Mutating a minibinder against a MarR family regulator

The target is a MarR family transcriptional regulator from Paenibacillaceae: MELNHLITSKFREIKSVLSAYLTQILPAYGISPIMMYTLEYLRKHPDSIAVDIANEFGLTRGAVTQLLDKLEEQNLVVRKPHPNSRRSLSLQVTDQGNELVNAILDAYNKKIEKLFANYSADELASLKQLLEKLPL

The starting binder has 88 residues: SSSSSLVPFGFDTYDVLSDAAYELAEALSDDDDDDDDENDPFRDYVLDSILEYAAFLLDKAEKNGSEEAYYKASRLISLYYILERLRR

Backbone model:
């Protein structure tokens, strides 16, 4: 078996493990994966509107409405008048939403630390440099 | 500061839920002792998340004619029923 195929198989294993971390962490916070992804997107893209969420995640308007209603019900997102669009509401993550995302990211990072526990700092730096050669 | 992204490899919701469902279904089919728990919060979380996202995909398939959304929803629904039967 070529070394490239062995490395590609390892990437699939890593993806599966990282996916499992998410589903191990999120239940304690009462949100689904799509809700967490939406919160992370909104934190990075201030003044987003519902259509931006629909386009980013490939969802219908109805699905986005249900998703935003759930987030607003939990006080994780608020809708405010958009300064640049008369018919659109700006979506903002609340302080509670930011605290929740930060707690989830912290828990996720702790699992990542364990995943790489057998690597030195120099080994991680070398791995980063090697991965950066990929044309991504 | 060491801020980091939750999903550095660009996982989508379908992949996350499908992976979780397959692993859970395999674990439940091989271990009778795990069935002694009346309610498994992790299993309930996976089932509820699948139902939510499958409903979004079916709505997309209906409104946009998306064959991809239909096939993904059908796969998630099949996994939902497998997990539901293993619960009972």
């Amino acid at each position: 078996m070529e070394l490239n195929h062995l490395i590609t198989s390892k990437f699939r294993e890593i993806k599966s493990v990282l996916s499992a971390y998410l589903t191990q962490i999120l239940p304690a916070y009462g949100i689904s994966p799509i809700m967490m992804y939406t919160l992370e997107y909104l934190r990075k893209h201030p003044d987003s509107i519902a259509v931006d969420i629909a386009n980013e995640f490939g969802l219908t308007r109805g699905a986005v409405t249900q998703l935003l209603d759930k987030l607003e019900e939990q006080n994780l997102v608020v809708r405010k008048p958009h300064p640049n669009s008369r018919r659109s509401l700006s979506l903002q993550v609340t302080d509670q939403g930011n605290e929740l995302v930060n707690a989830i990211l912290d828990a996720y990072n702790k699992k990542i630390e364990k995943l790489f526990a057998n690597y030195s700092a120099d080994e991680l730096a070398s791995l980063k440099q090697l991965l950066e050669k990929l044309p991504l | 500061s060491s801020s980091s992204s939750l999903v550095p490899f660009g996982f989508d919701t379908y992949d996350v839920l499908s992976d979780a469902a397959y692993e859970l279904a395999e674990a439940l089919s091989d271990d009778d002792d795990d069935d002694d728990d009346e309610n498994d919060p992790f299993r309930d979380y996976v089932l509820d998340s699948i139902l939510e996202y499958a409903a979004f995909l079916l709505d997309k398939a209906e409104k946009n004619g998306s064959e991809e959304a239909y096939y993904k929803a059908s796969r998630l629904i099949s996994l939902y029923y497998i997990l539901e039967r293993l619960r009972r």

The site is mostly helical. A binder loop and the first helix lie against the target's K15, L18, S19, T23 and P33. The second binder helix runs past the target's L26, P27 and S32 toward T60, A63, Q66 and K70. All structures here are computed, and every statement about binding is a prediction from those models, not a measurement. Mutations always refer to the binder, and each design is made from, and compared with, the best design so far.

The first design combines E52→K and F56→L, and it ranks far worse. E52 normally hydrogen-bonds to the target's S32 and forms a salt bridge with its K70, while F56 rests on the target's A63 and Q66. The variant has no reliable bound structure. Lysine facing lysine is a plausible problem, although the smaller side chain at 56 may contribute.

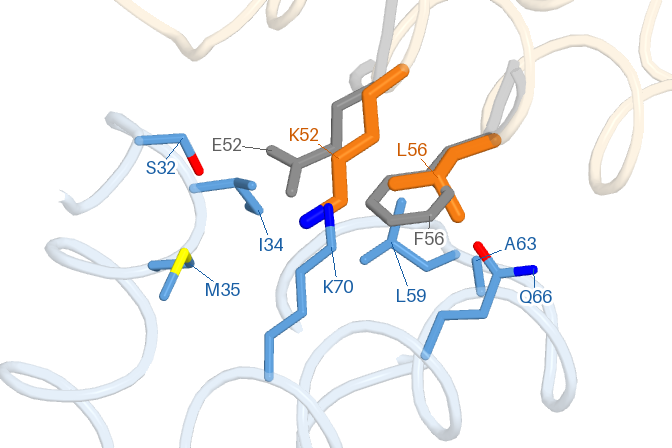
E52→K and F56→L laid onto the earlier pose near target S32, A63, Q66 and K70, with old side chains gray, new ones orange and target residues blue. Only one of the repeated predictions is pictured each time, with dashes for its possible hydrogen bonds; a bond that most other predictions lack is treated as absent in the text.

F11→L with F56→H is predicted to destabilize the complex greatly. F11, in the binder loop, lies against the target's K15, L18 and S19. Leucine offers less surface there, and histidine makes position 56 more polar. Either could loosen the packing, but the variant cannot be placed with confidence.

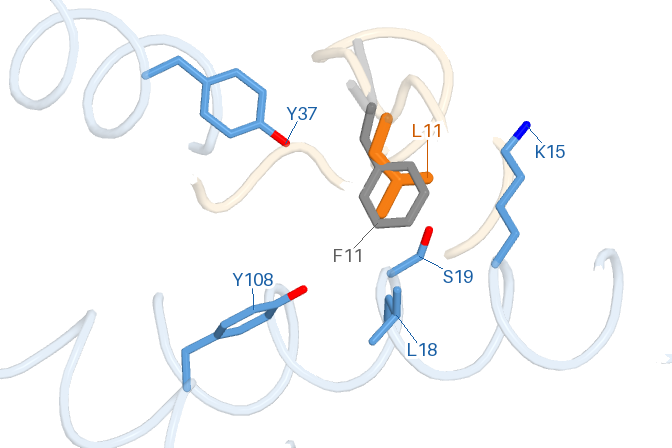
F11→L beside target K15, L18 and S19.

With F9→Q and F42→W, the binder is predicted to bind much more weakly. F9 has no consistent partner in the starting model, and F42 touches the target's T23. Glutamine makes the loop more polar and tryptophan adds bulk to the second helix. Without a dependable pose, the contacts do not explain the loss.

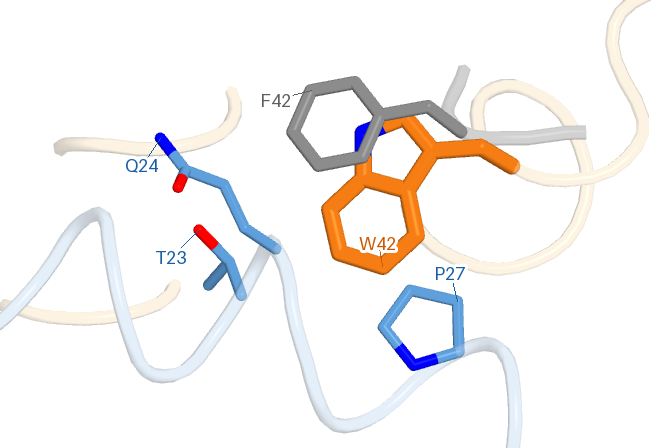
F42→W laid onto the earlier pose near target T23, Q24 and P27.

D12→I and D15→W together are expected to reduce affinity sharply. D12 only grazes the target's Y37, but D15, on the first helix, forms a salt bridge with the target's K15. Tryptophan cannot supply that charge, which may be one reason no convincing complex emerges.

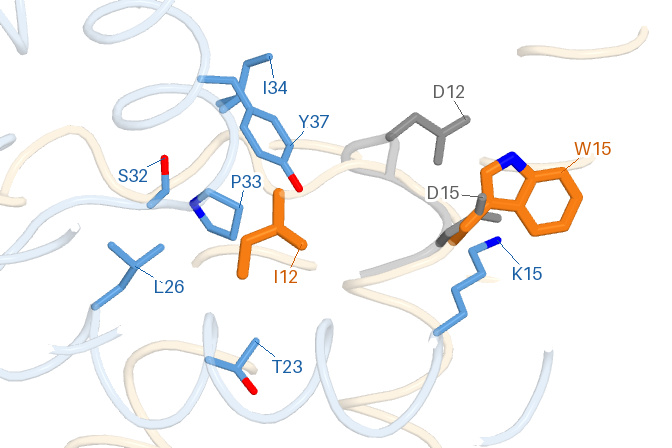
D12→I and D15→W laid onto the earlier pose near target K15, P33 and Y37.

The design with F11→I and Y45→F ranks much worse. I11 keeps the target's L18 and gains a backbone hydrogen bond to its Y37, but loses its K15 and S19. F45 still packs against the target's L26 and P27, yet without a hydroxyl it cannot hydrogen-bond to the target backbone at I31. Contacts shift elsewhere too, and binder K60 loses its hydrogen bond to target G58. Either mutation might cause this rearrangement.

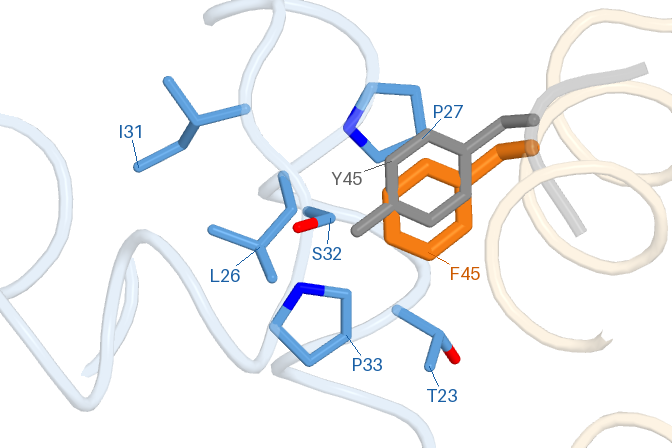
Y45→F among target L26, P27, I31 and S32.

Pairing L6→I with K63→I is predicted to be very harmful. The backbone of L6 hydrogen-bonds to the target's E40, while K63 makes no lasting contact. Isoleucine branches close to the backbone and might reshape the loop, but the new pose is too uncertain to show this.

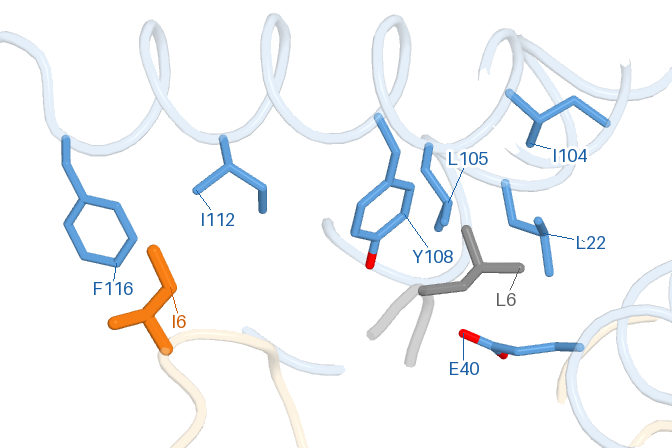
L6→I laid onto the earlier pose near target E40, L105 and Y108.

S5→G plus F56→W is expected to reduce affinity greatly. S5 only brushes the target's E40, K44 and L105. Glycine may make the loop too flexible, or tryptophan may be too large for the surface at the target's A63 and Q66. There is no trustworthy structure to decide between them.

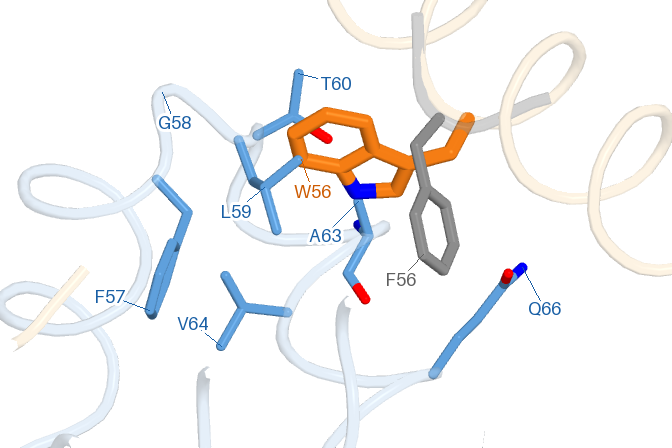
F56→W laid onto the earlier pose near target L59, A63 and Q66.

F11→E and S49→V give a design that ranks far worse. Its placement is unresolved, but glutamate puts a charge where a ring covered the target's nonpolar L18, which is probably costly even with target K15 nearby. S49 has only marginal contact with the target's S32 and P33. The starting binder remains the best design so far.

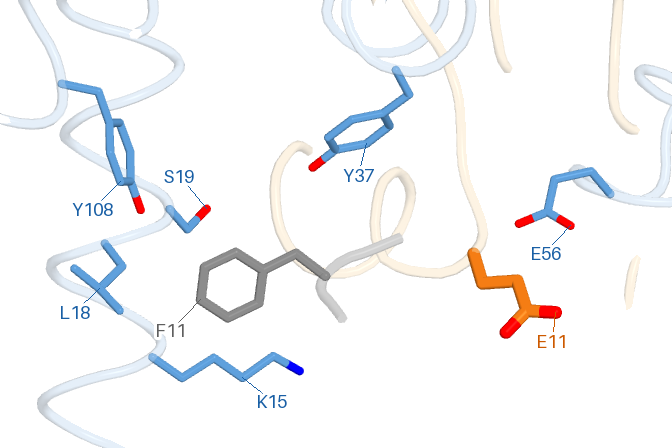
F11→E laid onto the earlier pose near target K15, L18 and S19.

S2→N with E23→R is expected to enhance affinity. Position 2 has no steady partner before or after. E23 has none either, whereas R23 hydrogen-bonds to the target's S16 and lies against its A20. Binder Y45 also gains packing with target I31. Arginine, a long chain tipped with hydrogen-bond donors, is the likelier contributor, though it is not tested alone. Both mutations are carried forward.

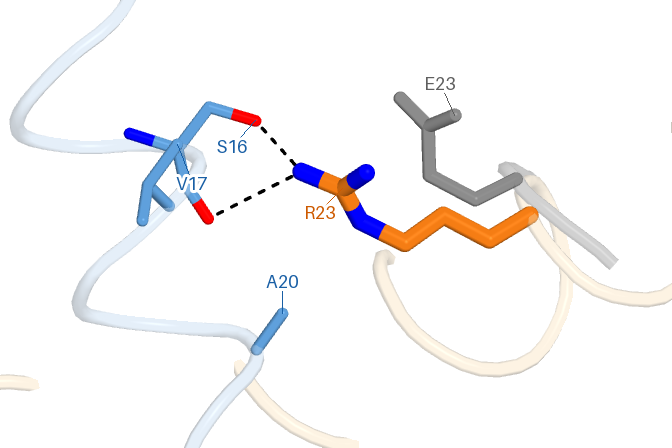
E23→R beside target S16, V17 and A20.

F9→M and F42→Y are predicted to be harmless, leaving the ranking about the same. In the best design so far, F9 now sits against the target's L22, M36, Y37, L105 and Y108, and M9 gives up those contacts. However, Y42 adds a hydrogen bond to target T23, binder S5 bonds to target E40, and binder V7 meets target Y37. Gains and losses may cancel, and neither mutation is kept.

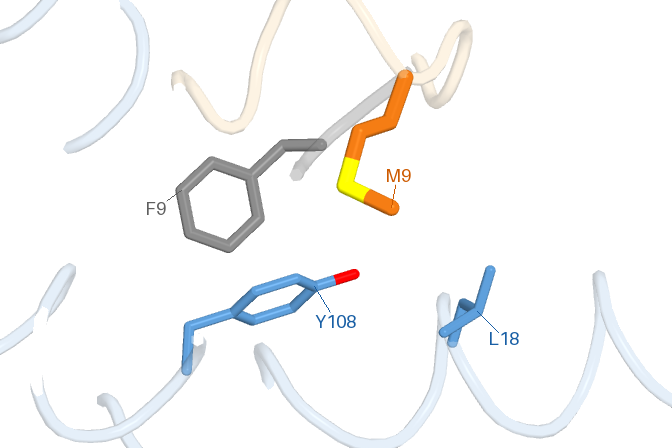
F9→M near target L18 and Y108, with the old binder laid onto the new pose.

Combining F9→Y and D12→P is predicted to destabilize the complex severely. Tyrosine brings a hydroxyl to the largely nonpolar patch that F9 occupies. Proline restricts the backbone just before the first helix, where D12 skims the target's Y37. Either could disturb the loop, though the new contacts cannot be read reliably.

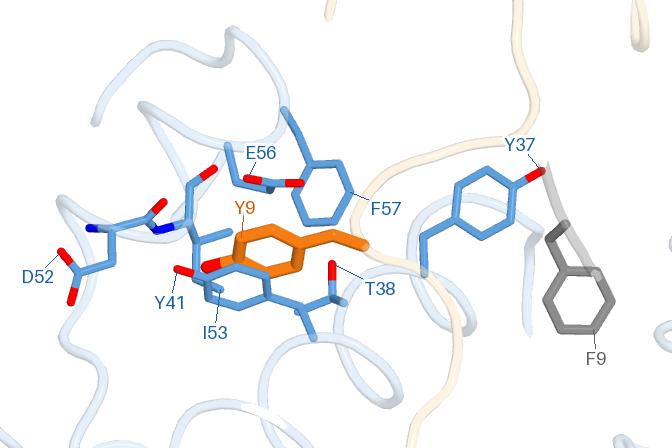
F9→Y laid onto the earlier pose near target Y37, Y41, E56 and F57.

A binder carrying P8→M and V16→Q is predicted to bind far more weakly. P8 packs against the target's L105 and Y108 and makes a backbone hydrogen bond to the latter, while V16 covers the target's P33. No clear binding mode results, perhaps because the loop loses rigidity just as a nonpolar contact turns polar.

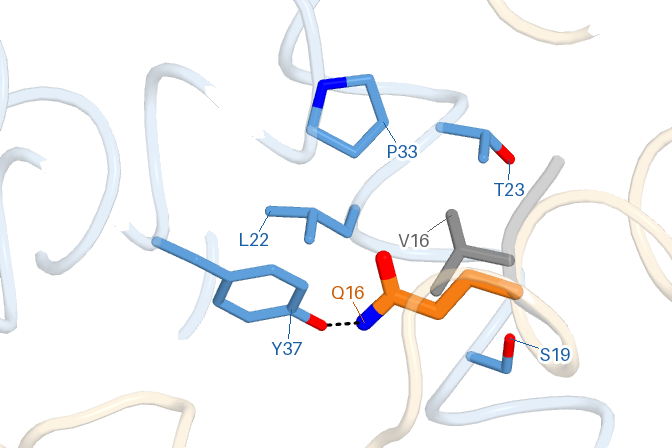
V16→Q among target L22, T23 and P33.

D12→E with S49→L ranks much worse. Both original residues barely reach the target, D12 at its Y37 and S49 at its S32 and P33, and the variant's pose is uncertain, so contacts explain little. Every design that changes either position fares badly, hinting at limited space or a structural role, but none changes one alone.

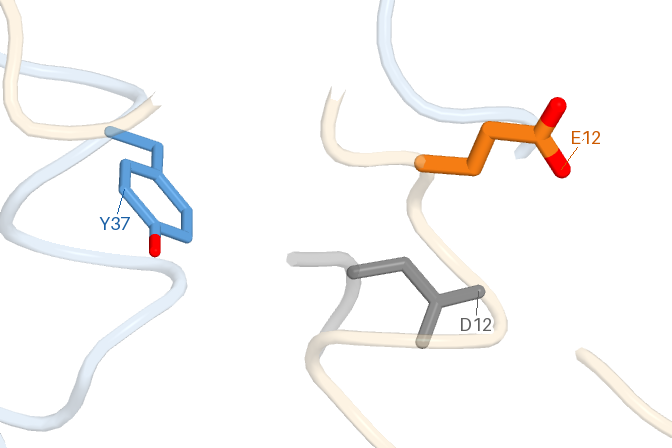
D12→E beside target Y37.

V7→F and T13→V together are predicted to stabilize the complex. V7 only grazes the target's K44, whereas F7 reaches its L22, M36, Y37 and L105, a hydrophobic patch suited to an aromatic ring. At the start of the first helix, valine replaces threonine's hydroxyl with a methyl group, and glancing contacts with the target's P33, I34 and Y37 become steady packing. Binder Y53 also picks up target I34. Both mutations plausibly bury more nonpolar surface, and both join the best design so far.

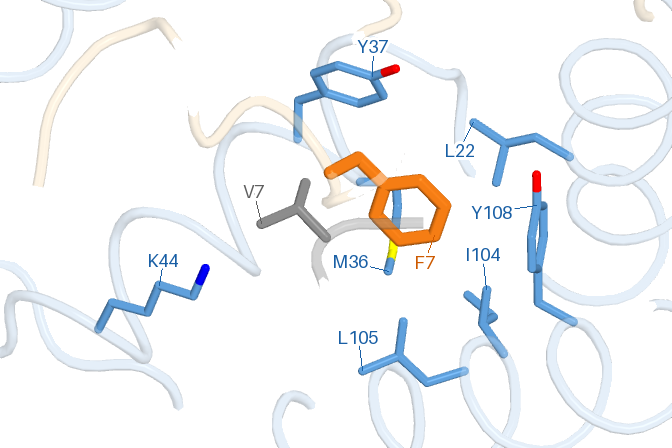
V7→F among target L22, M36, Y37 and L105.

With F42→T and Y45→W, the design ranks about the same. T42 loses contact with the target's T23, but the larger W45 reaches that residue and target P33 while keeping the hydrogen bond to the target backbone at I31. Tryptophan, like tyrosine and unlike phenylalanine, has a side-chain donor, which may explain why it is tolerated. The pair is not carried forward.

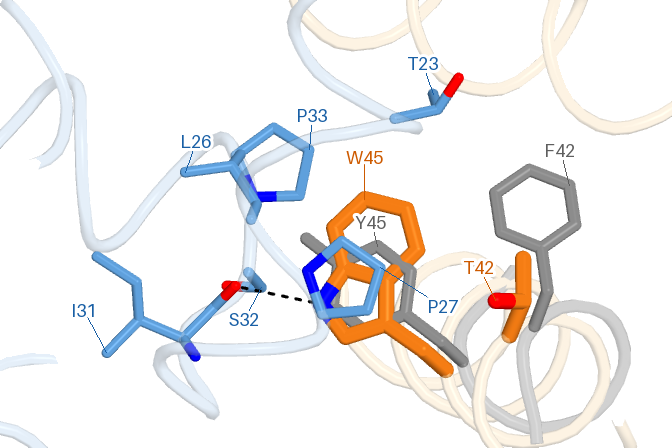
F42→T and Y45→W near target T23, P27, I31 and P33.

N2→S with F56→L is expected to reduce affinity. Position 2 loses a faint contact with the target's E56. L56 keeps the target's L59 and A63 and gains its I34, but no longer reaches its Q66, suggesting that phenylalanine spans this surface better. The loss is milder than when leucine accompanies E52→K, which hints that the charge reversal has its own cost, although the backgrounds differ. Neither mutation is kept.

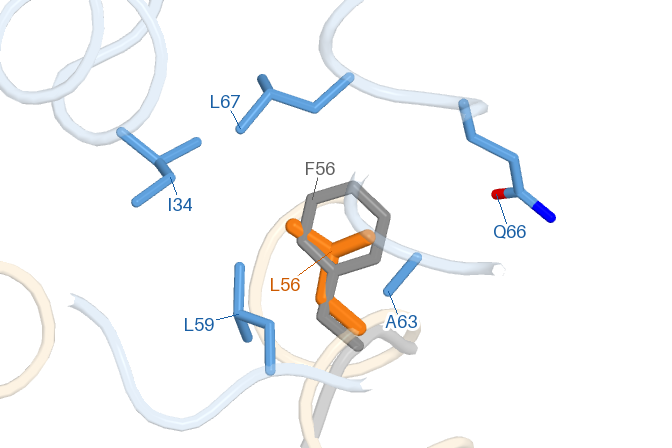
F56→L among target I34, L59, A63 and Q66.

The best design overall ranks better than the start and carries S2→N, V7→F, T13→V and E23→R: SNSSSLFPFGFDVYDVLSDAAYRLAEALSDDDDDDDDENDPFRDYVLDSILEYAAFLLDKAEKNGSEEAYYKASRLISLYYILERLRR

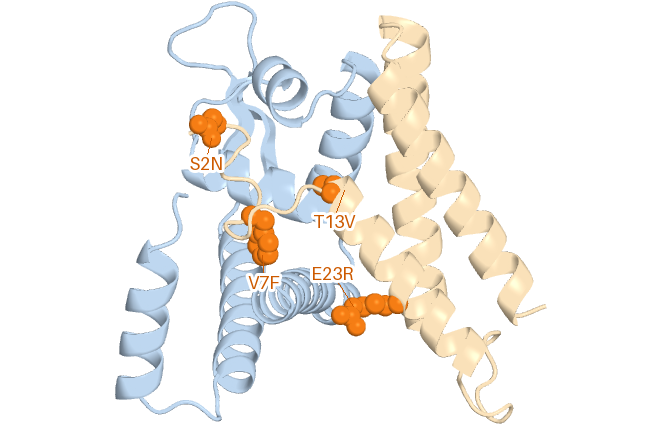
The whole final complex, with the target pale blue, the binder pale orange and side chains that differ from the start as orange spheres.

Against this target, the predictions favor broad nonpolar packing bordered by specific polar contacts. In the binder loop, they favor aromatic rings at 7, against the target's L22, M36, Y37 and L105, and at 11, against its L18. On the first helix, they favor compact hydrophobic residues at 13 and 16 around target P33, an acid at 15, and a long donor at 23 reaching target S16. On the second helix, they favor an aromatic donor at 45 for the target backbone at I31, an acid at 52 facing target K70, and phenylalanine at 56. Binder position 42 appears more forgiving.

The predictions discourage reversing the charge at binder position 52, making 16 polar, removing the donor at 45, replacing the rings at 11 and 56, and altering 12 or 49. Because the mutations all come in pairs, each of these single-position preferences remains an inference.